Interviewer: The target is a DUF192 domain-containing protein, or possibly one domain of it: MFRRSVPDGYALVFPFDGADTQWLHMLFVPFAIDALWLVDGEVRKRKRLAPFVGLGRGRADTVVELPAGAADGVSVGDEVRLVE

The starting binder is a 94-residue minibinder: LSSKSLRFFIAQMIIRYAPFRPLMKEYARKYGSKRLEELAERLDKLMDELLRAVRRGEEERAMEVMLELMKVFAEYIKELAKDAKKELKKKKSQ

Predicted starting complex, target first:
């Protein structure tokens, strides 16, 4: 379910059993992405991850990976609903 | 580093390797690079070993293979950048 508009294109969603520190890496990924760390649907962190070498961590019960630029209007504290 | 964190880190590698694998081989052909080809074969073998370790629940082995994968991938990217620079110089000197 989605409360904020996300541009057309792919979104990769990783749900977890509860909130914990989640590491994202970019091995084998030849393009940048925008990453969101969510807790109870609220954005706790947003980070652009560079191709191949990007790395990020944050507390999350859900991680969302978007095309670079797709999270430009997203701020820490915003509520995000995931739409299938 | 928790067991769940390690599993997620490895899962990201496995998921992302599949679409990268054909690109990796295409780059080796594009530049005619034996070194890229050797590194690509090494990455394939290490990925097979990683999958085997994960299936067997061999967490320490999976971590060891994961770290070697990261090292070999860094070498691949360094070599790729070198080969790309050579190709660019050839085009400029036409």
């Amino acid at each position: 379910m989605f409360r904020r508009s996300v541009p057309d294109g792919y979104a990769l969603v990783f749900p977890f059993d509860g909130a914990d520190t989640q590491w994202l890496h970019m091995l084998f990924v030849p393009f940048a992405i925008d990453a969101l760390w969510l807790v109870d649907g609220e954005v706790r962190k947003r980070k652009r991850l560079a191709p191949f070498v990007g790395l990020g961590r944050g507390r999350a019960d859900t991680v969302v990976e978007l095309p670079a630029g797709a999270a430009d209007g997203v701020s820490v504290g915003d509520e995000v609903r995931l739409v299938e | 580093l928790s067991s769940k964190s390690l599993r997620f880190f490895i899962a990201q590698m496995i998921i992302r390797y599949a679409p990268f694998r054909p690109l990796m081989k295409e780059y080796a052909r594009k530049y005619g690079s034996k070194r890229l080809e050797e590194l690509a074969e090494r990455l394939d073998k290490l990925m097979d070993e990683l999958l085997r370790a994960v299936r067997r629940g061999e967490e320490e082995r999976a971590m060891e293979v994961m770290l070697e994968l990261m090292k070999v991938f860094a070498e691949y990217i360094k070599e790729l950048a070198k080969d790309a620079k050579k190709e660019l110089k050839k085009k400029k000197s036409q």

Where do they meet?

Designer: The site spans target strands carrying F14, W23, L24, H25, L55 and E65, and loops carrying F16, L27 to F31, and F52. The binder's first helix makes most of the contacts, with help from the second and third. All structures and binding effects here are computational predictions, with no experimental measurements behind them.

Interviewer: Binder F20, in the first helix, rests against target F28 and F52. What does F20→N do?

Designer: Predicted binding is greatly reduced, and the model cannot place the binder reliably. A small polar amide probably leaves those aromatic rings poorly covered.

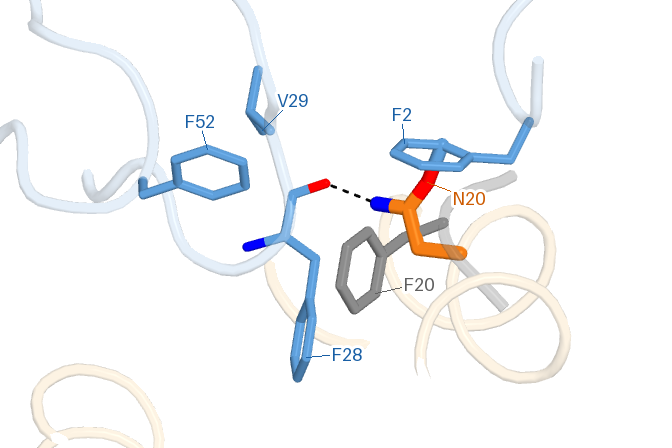
F20→N near target F28 and F52, with the old side chain gray, the new one orange and target residues blue. Here and below, any dashes link polar atoms that lie close in one sampled model; only those that persist from model to model count as bonds in the text.

Interviewer: What about K4→F/Q12→K/M13→Q? K4 grazes target D17. Q12 touches target L24 and H25 and hydrogen-bonds to the backbone of W23 and H25. M13 meets target H25, L27 and F28.

Designer: This design ranks far lower, with no dependable binding arrangement. Lysine cannot both donate and accept hydrogen bonds as glutamine does, which may matter, but the mutations cannot be judged separately.

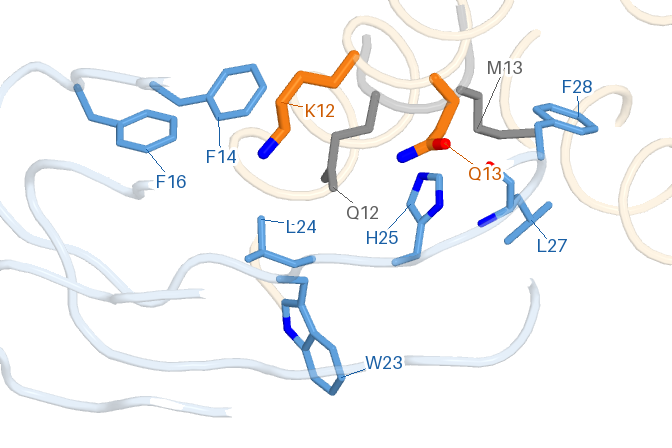
Q12→K/M13→Q laid onto the earlier pose, beside target W23, L24, H25, L27 and F28.

Interviewer: And F20→L, at the position facing target F28 and F52?

Designer: The predicted effect is strongly negative, and the binder's position becomes uncertain. Hydrophobicity alone seems insufficient here, as leucine lacks the ring's broad, flat face.

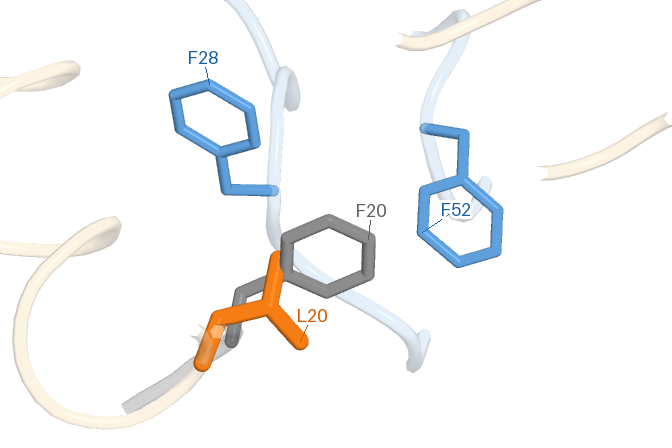
F20→L beside target F28 and F52.

Interviewer: M13 lies against target H25, L27 and F28. How does M13→Y fare?

Designer: By the model, it is much less likely to bind, and no clear docking emerges. A rigid ring may not fit where flexible methionine does.

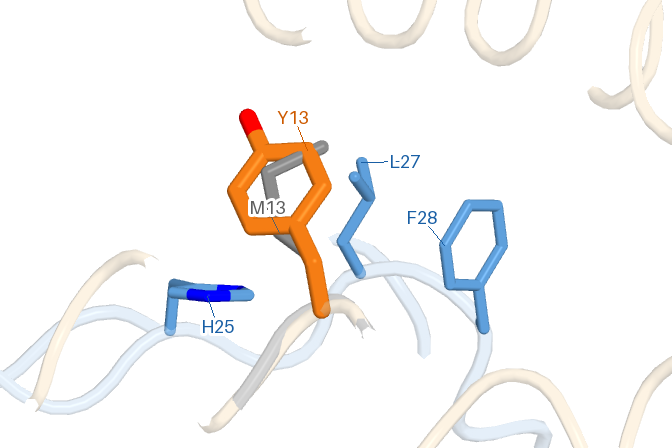
M13→Y among target H25, L27 and F28.

Interviewer: Binder F9 touches target H25 and forms a backbone hydrogen bond with it. What happens with F9→W?

Designer: Predicted binding is greatly improved, and this becomes the working design. Tryptophan keeps the H25 interactions and also reaches target W23 and L55. Its larger ring system likely covers more of the strands' nonpolar surface.

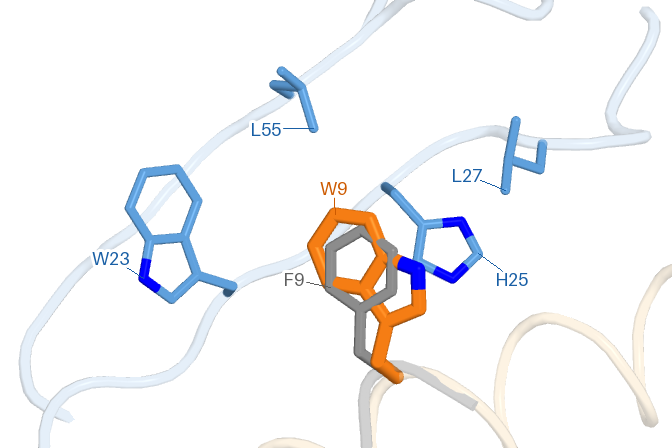
F9→W with target W23, H25, L27 and L55.

Interviewer: With W9 spanning target W23, H25 and L55, what does W9→M do?

Designer: It ranks lower, so tryptophan stays. Methionine holds target W23 and H25 but misses L55. Binder L1 and S2 pick up target W23 and D20 respectively, while Q12 loses its hydrogen bonds to the target backbone. The slimmer side chain may seat the helix differently.

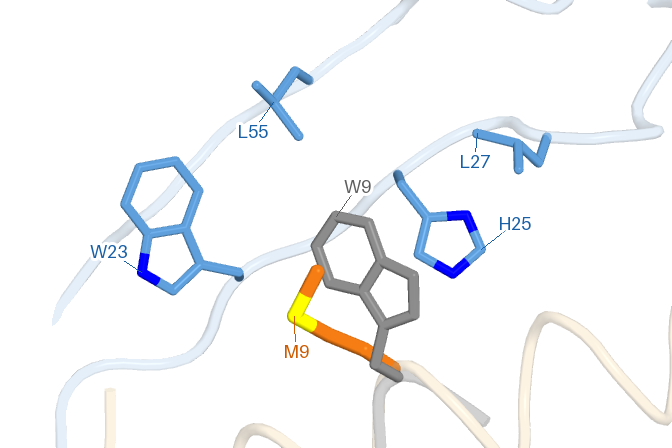
W9→M with target W23, H25, L27 and L55.

Interviewer: Take F8→I/Q12→T/F73→Y. F8 touches target F14, F16 and L24, and Q12 bonds to the target backbone. F73, in the third helix, meets target L27, F28 and F52.

Designer: The modelled interface deteriorates sharply. I8 retains only target F16, and T12 touches H25 without the hydrogen bonds. Y73 keeps the old contacts and adds bonds to the backbone of target F28 and F52. The shorter side chains at 8 and 12 plausibly cost more than that gains, though no mutation is isolated.

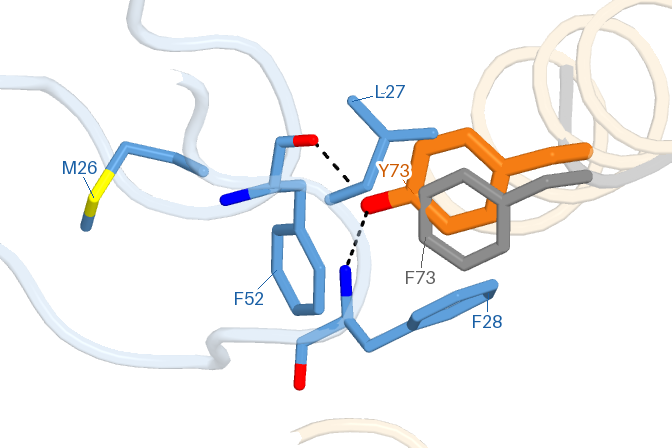
F73→Y near target M26, L27, F28 and F52.

Interviewer: What if the ring beside target F28 and F52 gains a hydroxyl, with F20→Y?

Designer: Predicted binding is severely reduced, with no trustworthy placement. There may be no room or hydrogen-bond partner for that hydroxyl.

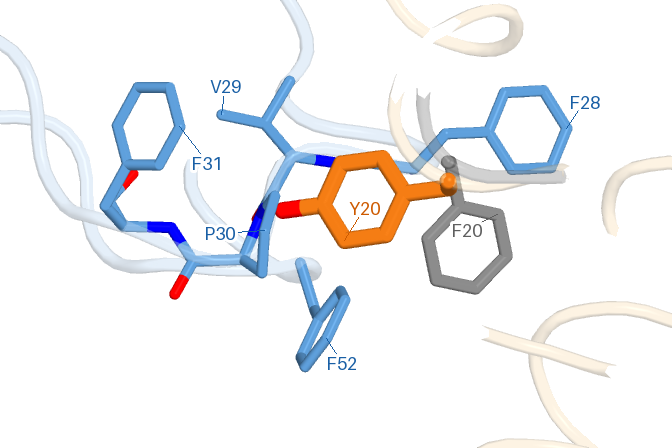
F20→Y laid onto the earlier pose, near target F28, P30 and F52.

Interviewer: And F8→L alone, where the ring meets target F14, F16 and L24?

Designer: That design ranks far lower, and the model does not settle on a complex. Together with isoleucine's lost contacts, this suggests that the hydrophobic cluster needs phenylalanine's reach.

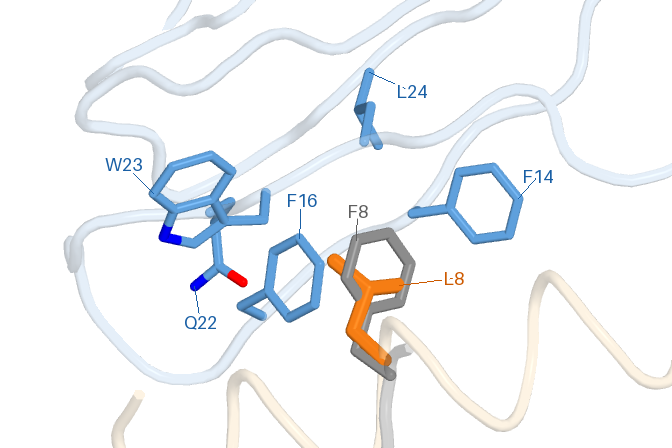
F8→L with target F14, F16 and L24.

Interviewer: Consider W9→F/I15→R/I77→V. W9 covers target W23, H25 and L55, I15 touches target F14, and I77 touches target F52.

Designer: The predicted effect is negative. R15 trades the F14 contact for a salt bridge with target E65, and V77 still meets F52. F9 misses target L55, and binder Q12 loses its bond to the H25 backbone. That resembles the methionine result, although the cause cannot be pinned on position 9.

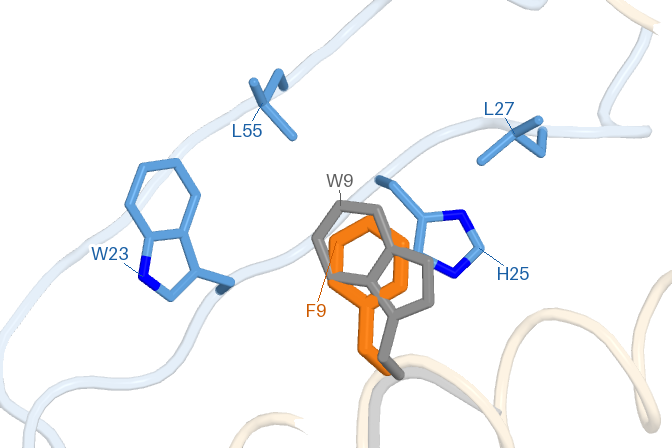
W9→F with target W23, H25, L27 and L55.

Interviewer: Binder F73 sits against target L27, F28 and F52. How about F73→H?

Designer: The modelled interface improves, and histidine joins W9 in the working design. It preserves those contacts and hydrogen-bonds to the backbone of target F28. A compact polar ring seems to suit a loop that offers both hydrophobic side chains and backbone partners.

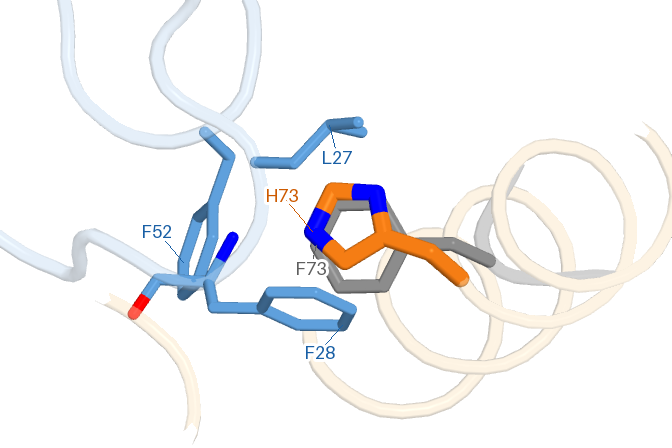
F73→H beside target L27, F28 and F52.

Interviewer: In this background, F20 still touches target F28 and F52. What does F20→N do now?

Designer: It ranks far below the working design. N20 touches target F28 and P30 and bonds to the F28 backbone, but leaves F52. Binder M24 and L43 move into contact with target F28 as binder R16 loses it. The new bond apparently does not repay the lost aromatic packing.

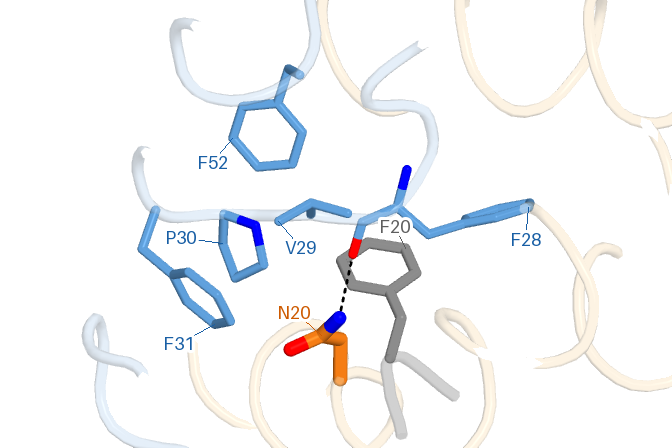
F20→N with target F28, P30 and F52.

Interviewer: Binder K71, in the third helix, has no lasting contact with the target. What about K71→E?

Designer: By the model, this design is much less likely to bind. Glutamate makes no lasting contact either, so the contacts do not explain the result.

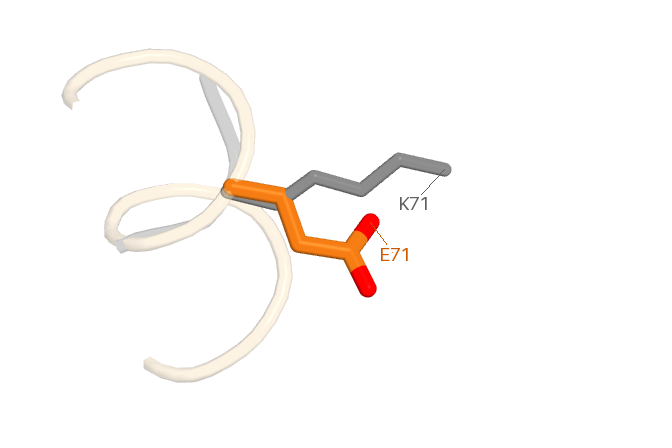
K71→E, with no target residue close enough to be drawn.

Interviewer: How does W9→L/Y17→V/H73→F fare? W9 covers target W23, H25 and L55, Y17 touches target F28, and H73 meets target L27, F28 and F52, bonding to the F28 backbone.

Designer: Predicted binding is greatly reduced, leaving the docking unresolved. Large rings give way to smaller side chains and a polar contact is removed. Any of these could contribute.

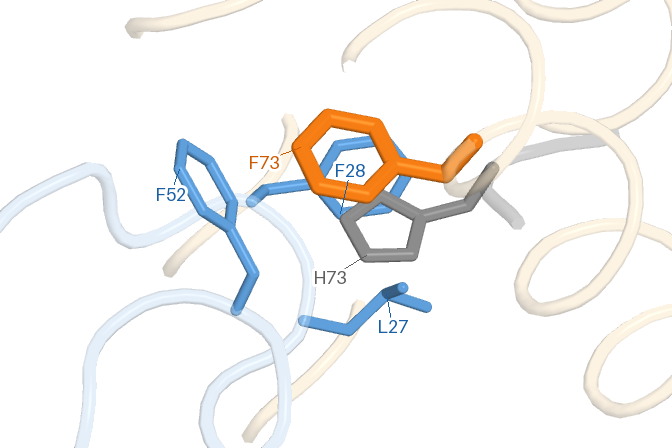
H73→F beside target L27, F28 and F52.

Interviewer: Then F20→N/M24→L/I77→V? F20 touches target F28 and F52, binder M24 has no persistent target contact, and I77 touches target F52.

Designer: It ranks higher, and all three mutations enter the working design. N20 meets target F28 and P30, binder L24 now covers target F28 and F52, and V77 stays against F52. Binder L23 gains target P30, while H73 switches its backbone bond from target F28 to F52. Leucine may take over the packing that F20 supplied, which would explain why asparagine is tolerated here. The separate contributions remain unknown.

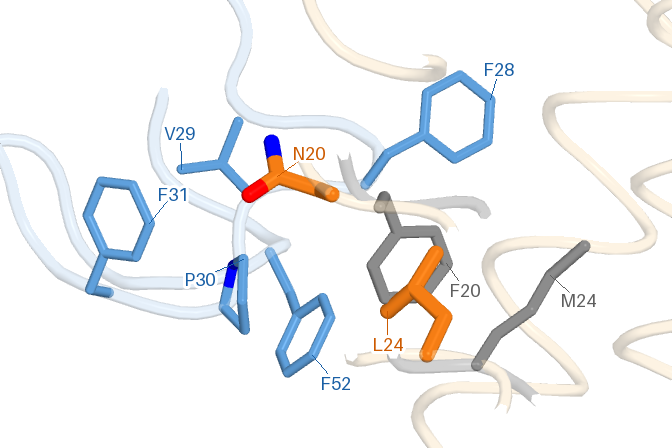
F20→N/M24→L near target F28, P30 and F52.

Interviewer: Binder Y27 leans on target P30. What does Y27→F change?

Designer: Predicted binding is essentially unchanged, and the working design keeps tyrosine. Phenylalanine touches the same proline, so the hydroxyl appears to add little.

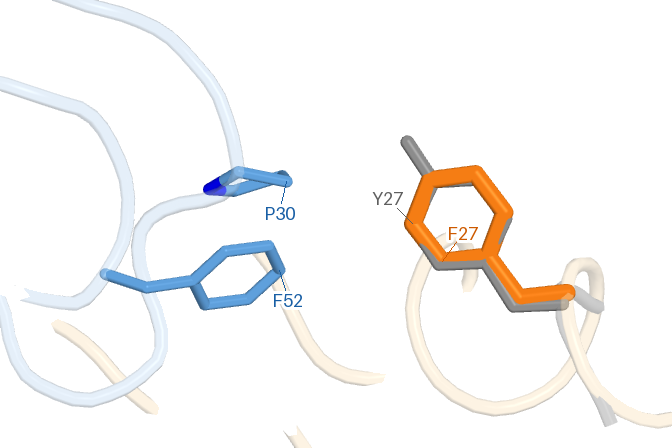
Y27→F near target P30 and F52.

Interviewer: And N20→S, where asparagine meets target F28 and P30?

Designer: The predicted effect is strongly negative. Serine touches target F28 and bonds to its backbone but loses P30. Binder L23 and L69 gain target F31 and F28 respectively, and H73 regains its F28 bond. However, binder L24 loses target F28, and R16 no longer rests against target H25. Serine may be too small to preserve the surrounding fit.

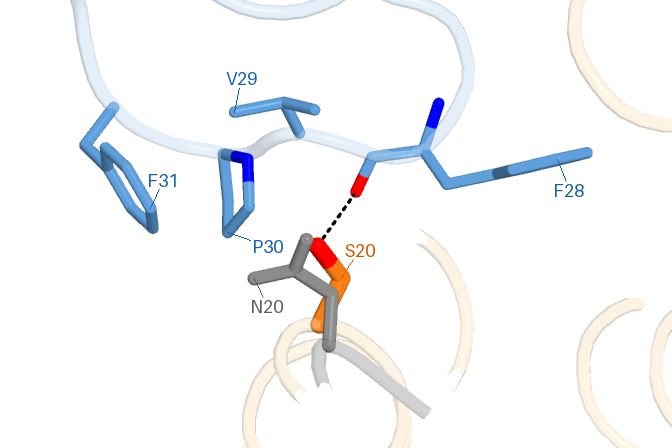
N20→S with target F28, V29, P30 and F31.

Interviewer: Which design is best overall?

Designer: The one carrying F9→W/F20→N/M24→L/F73→H/I77→V. It ranks far higher than the start, and its interface is predicted with confidence. Its sequence is: LSSKSLRFWIAQMIIRYAPNRPLLKEYARKYGSKRLEELAERLDKLMDELLRAVRRGEEERAMEVMLELMKVHAEYVKELAKDAKKELKKKKSQ

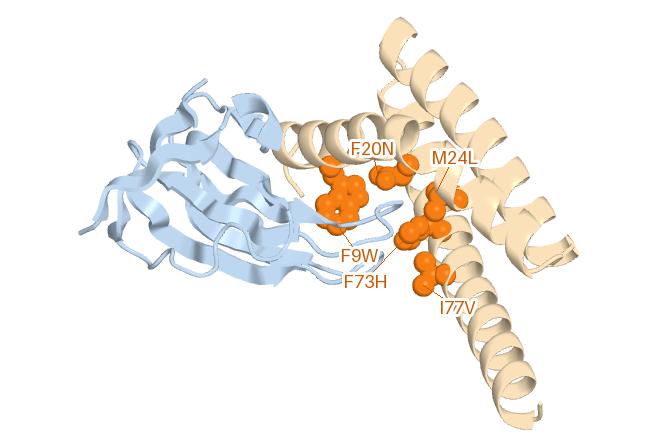
The final complex, with the target pale blue, the binder pale orange and side chains that differ from the start as orange spheres.

Interviewer: What does this target want from a binder?

Designer: Along the strands, the predictions favor large aromatics: binder F8 against target F14, F16 and L24, and W9 across target W23, H25 and L55. The favored designs also retain Q12 and R16, which bond to the target backbone, with R16 forming a salt bridge to target E65. Neither is changed alone, so their individual importance is inferred.

At the loops, the predictions favor hydrophobic cover for target F28 and F52, supplied by binder F20, or by binder L24 alongside N20 and V77. They also favor flexible methionine at binder position 13 and histidine at 73, which combines ring packing with a backbone hydrogen bond. Either tyrosine or phenylalanine serves at 27, against target P30.

They disfavor smaller side chains at binder positions 8 and 9, tyrosine at 13, serine at 20, glutamate at 71, and replacing F20 without accompanying changes. An added hydrogen bond or salt bridge does not secure better predicted binding when nearby packing is lost.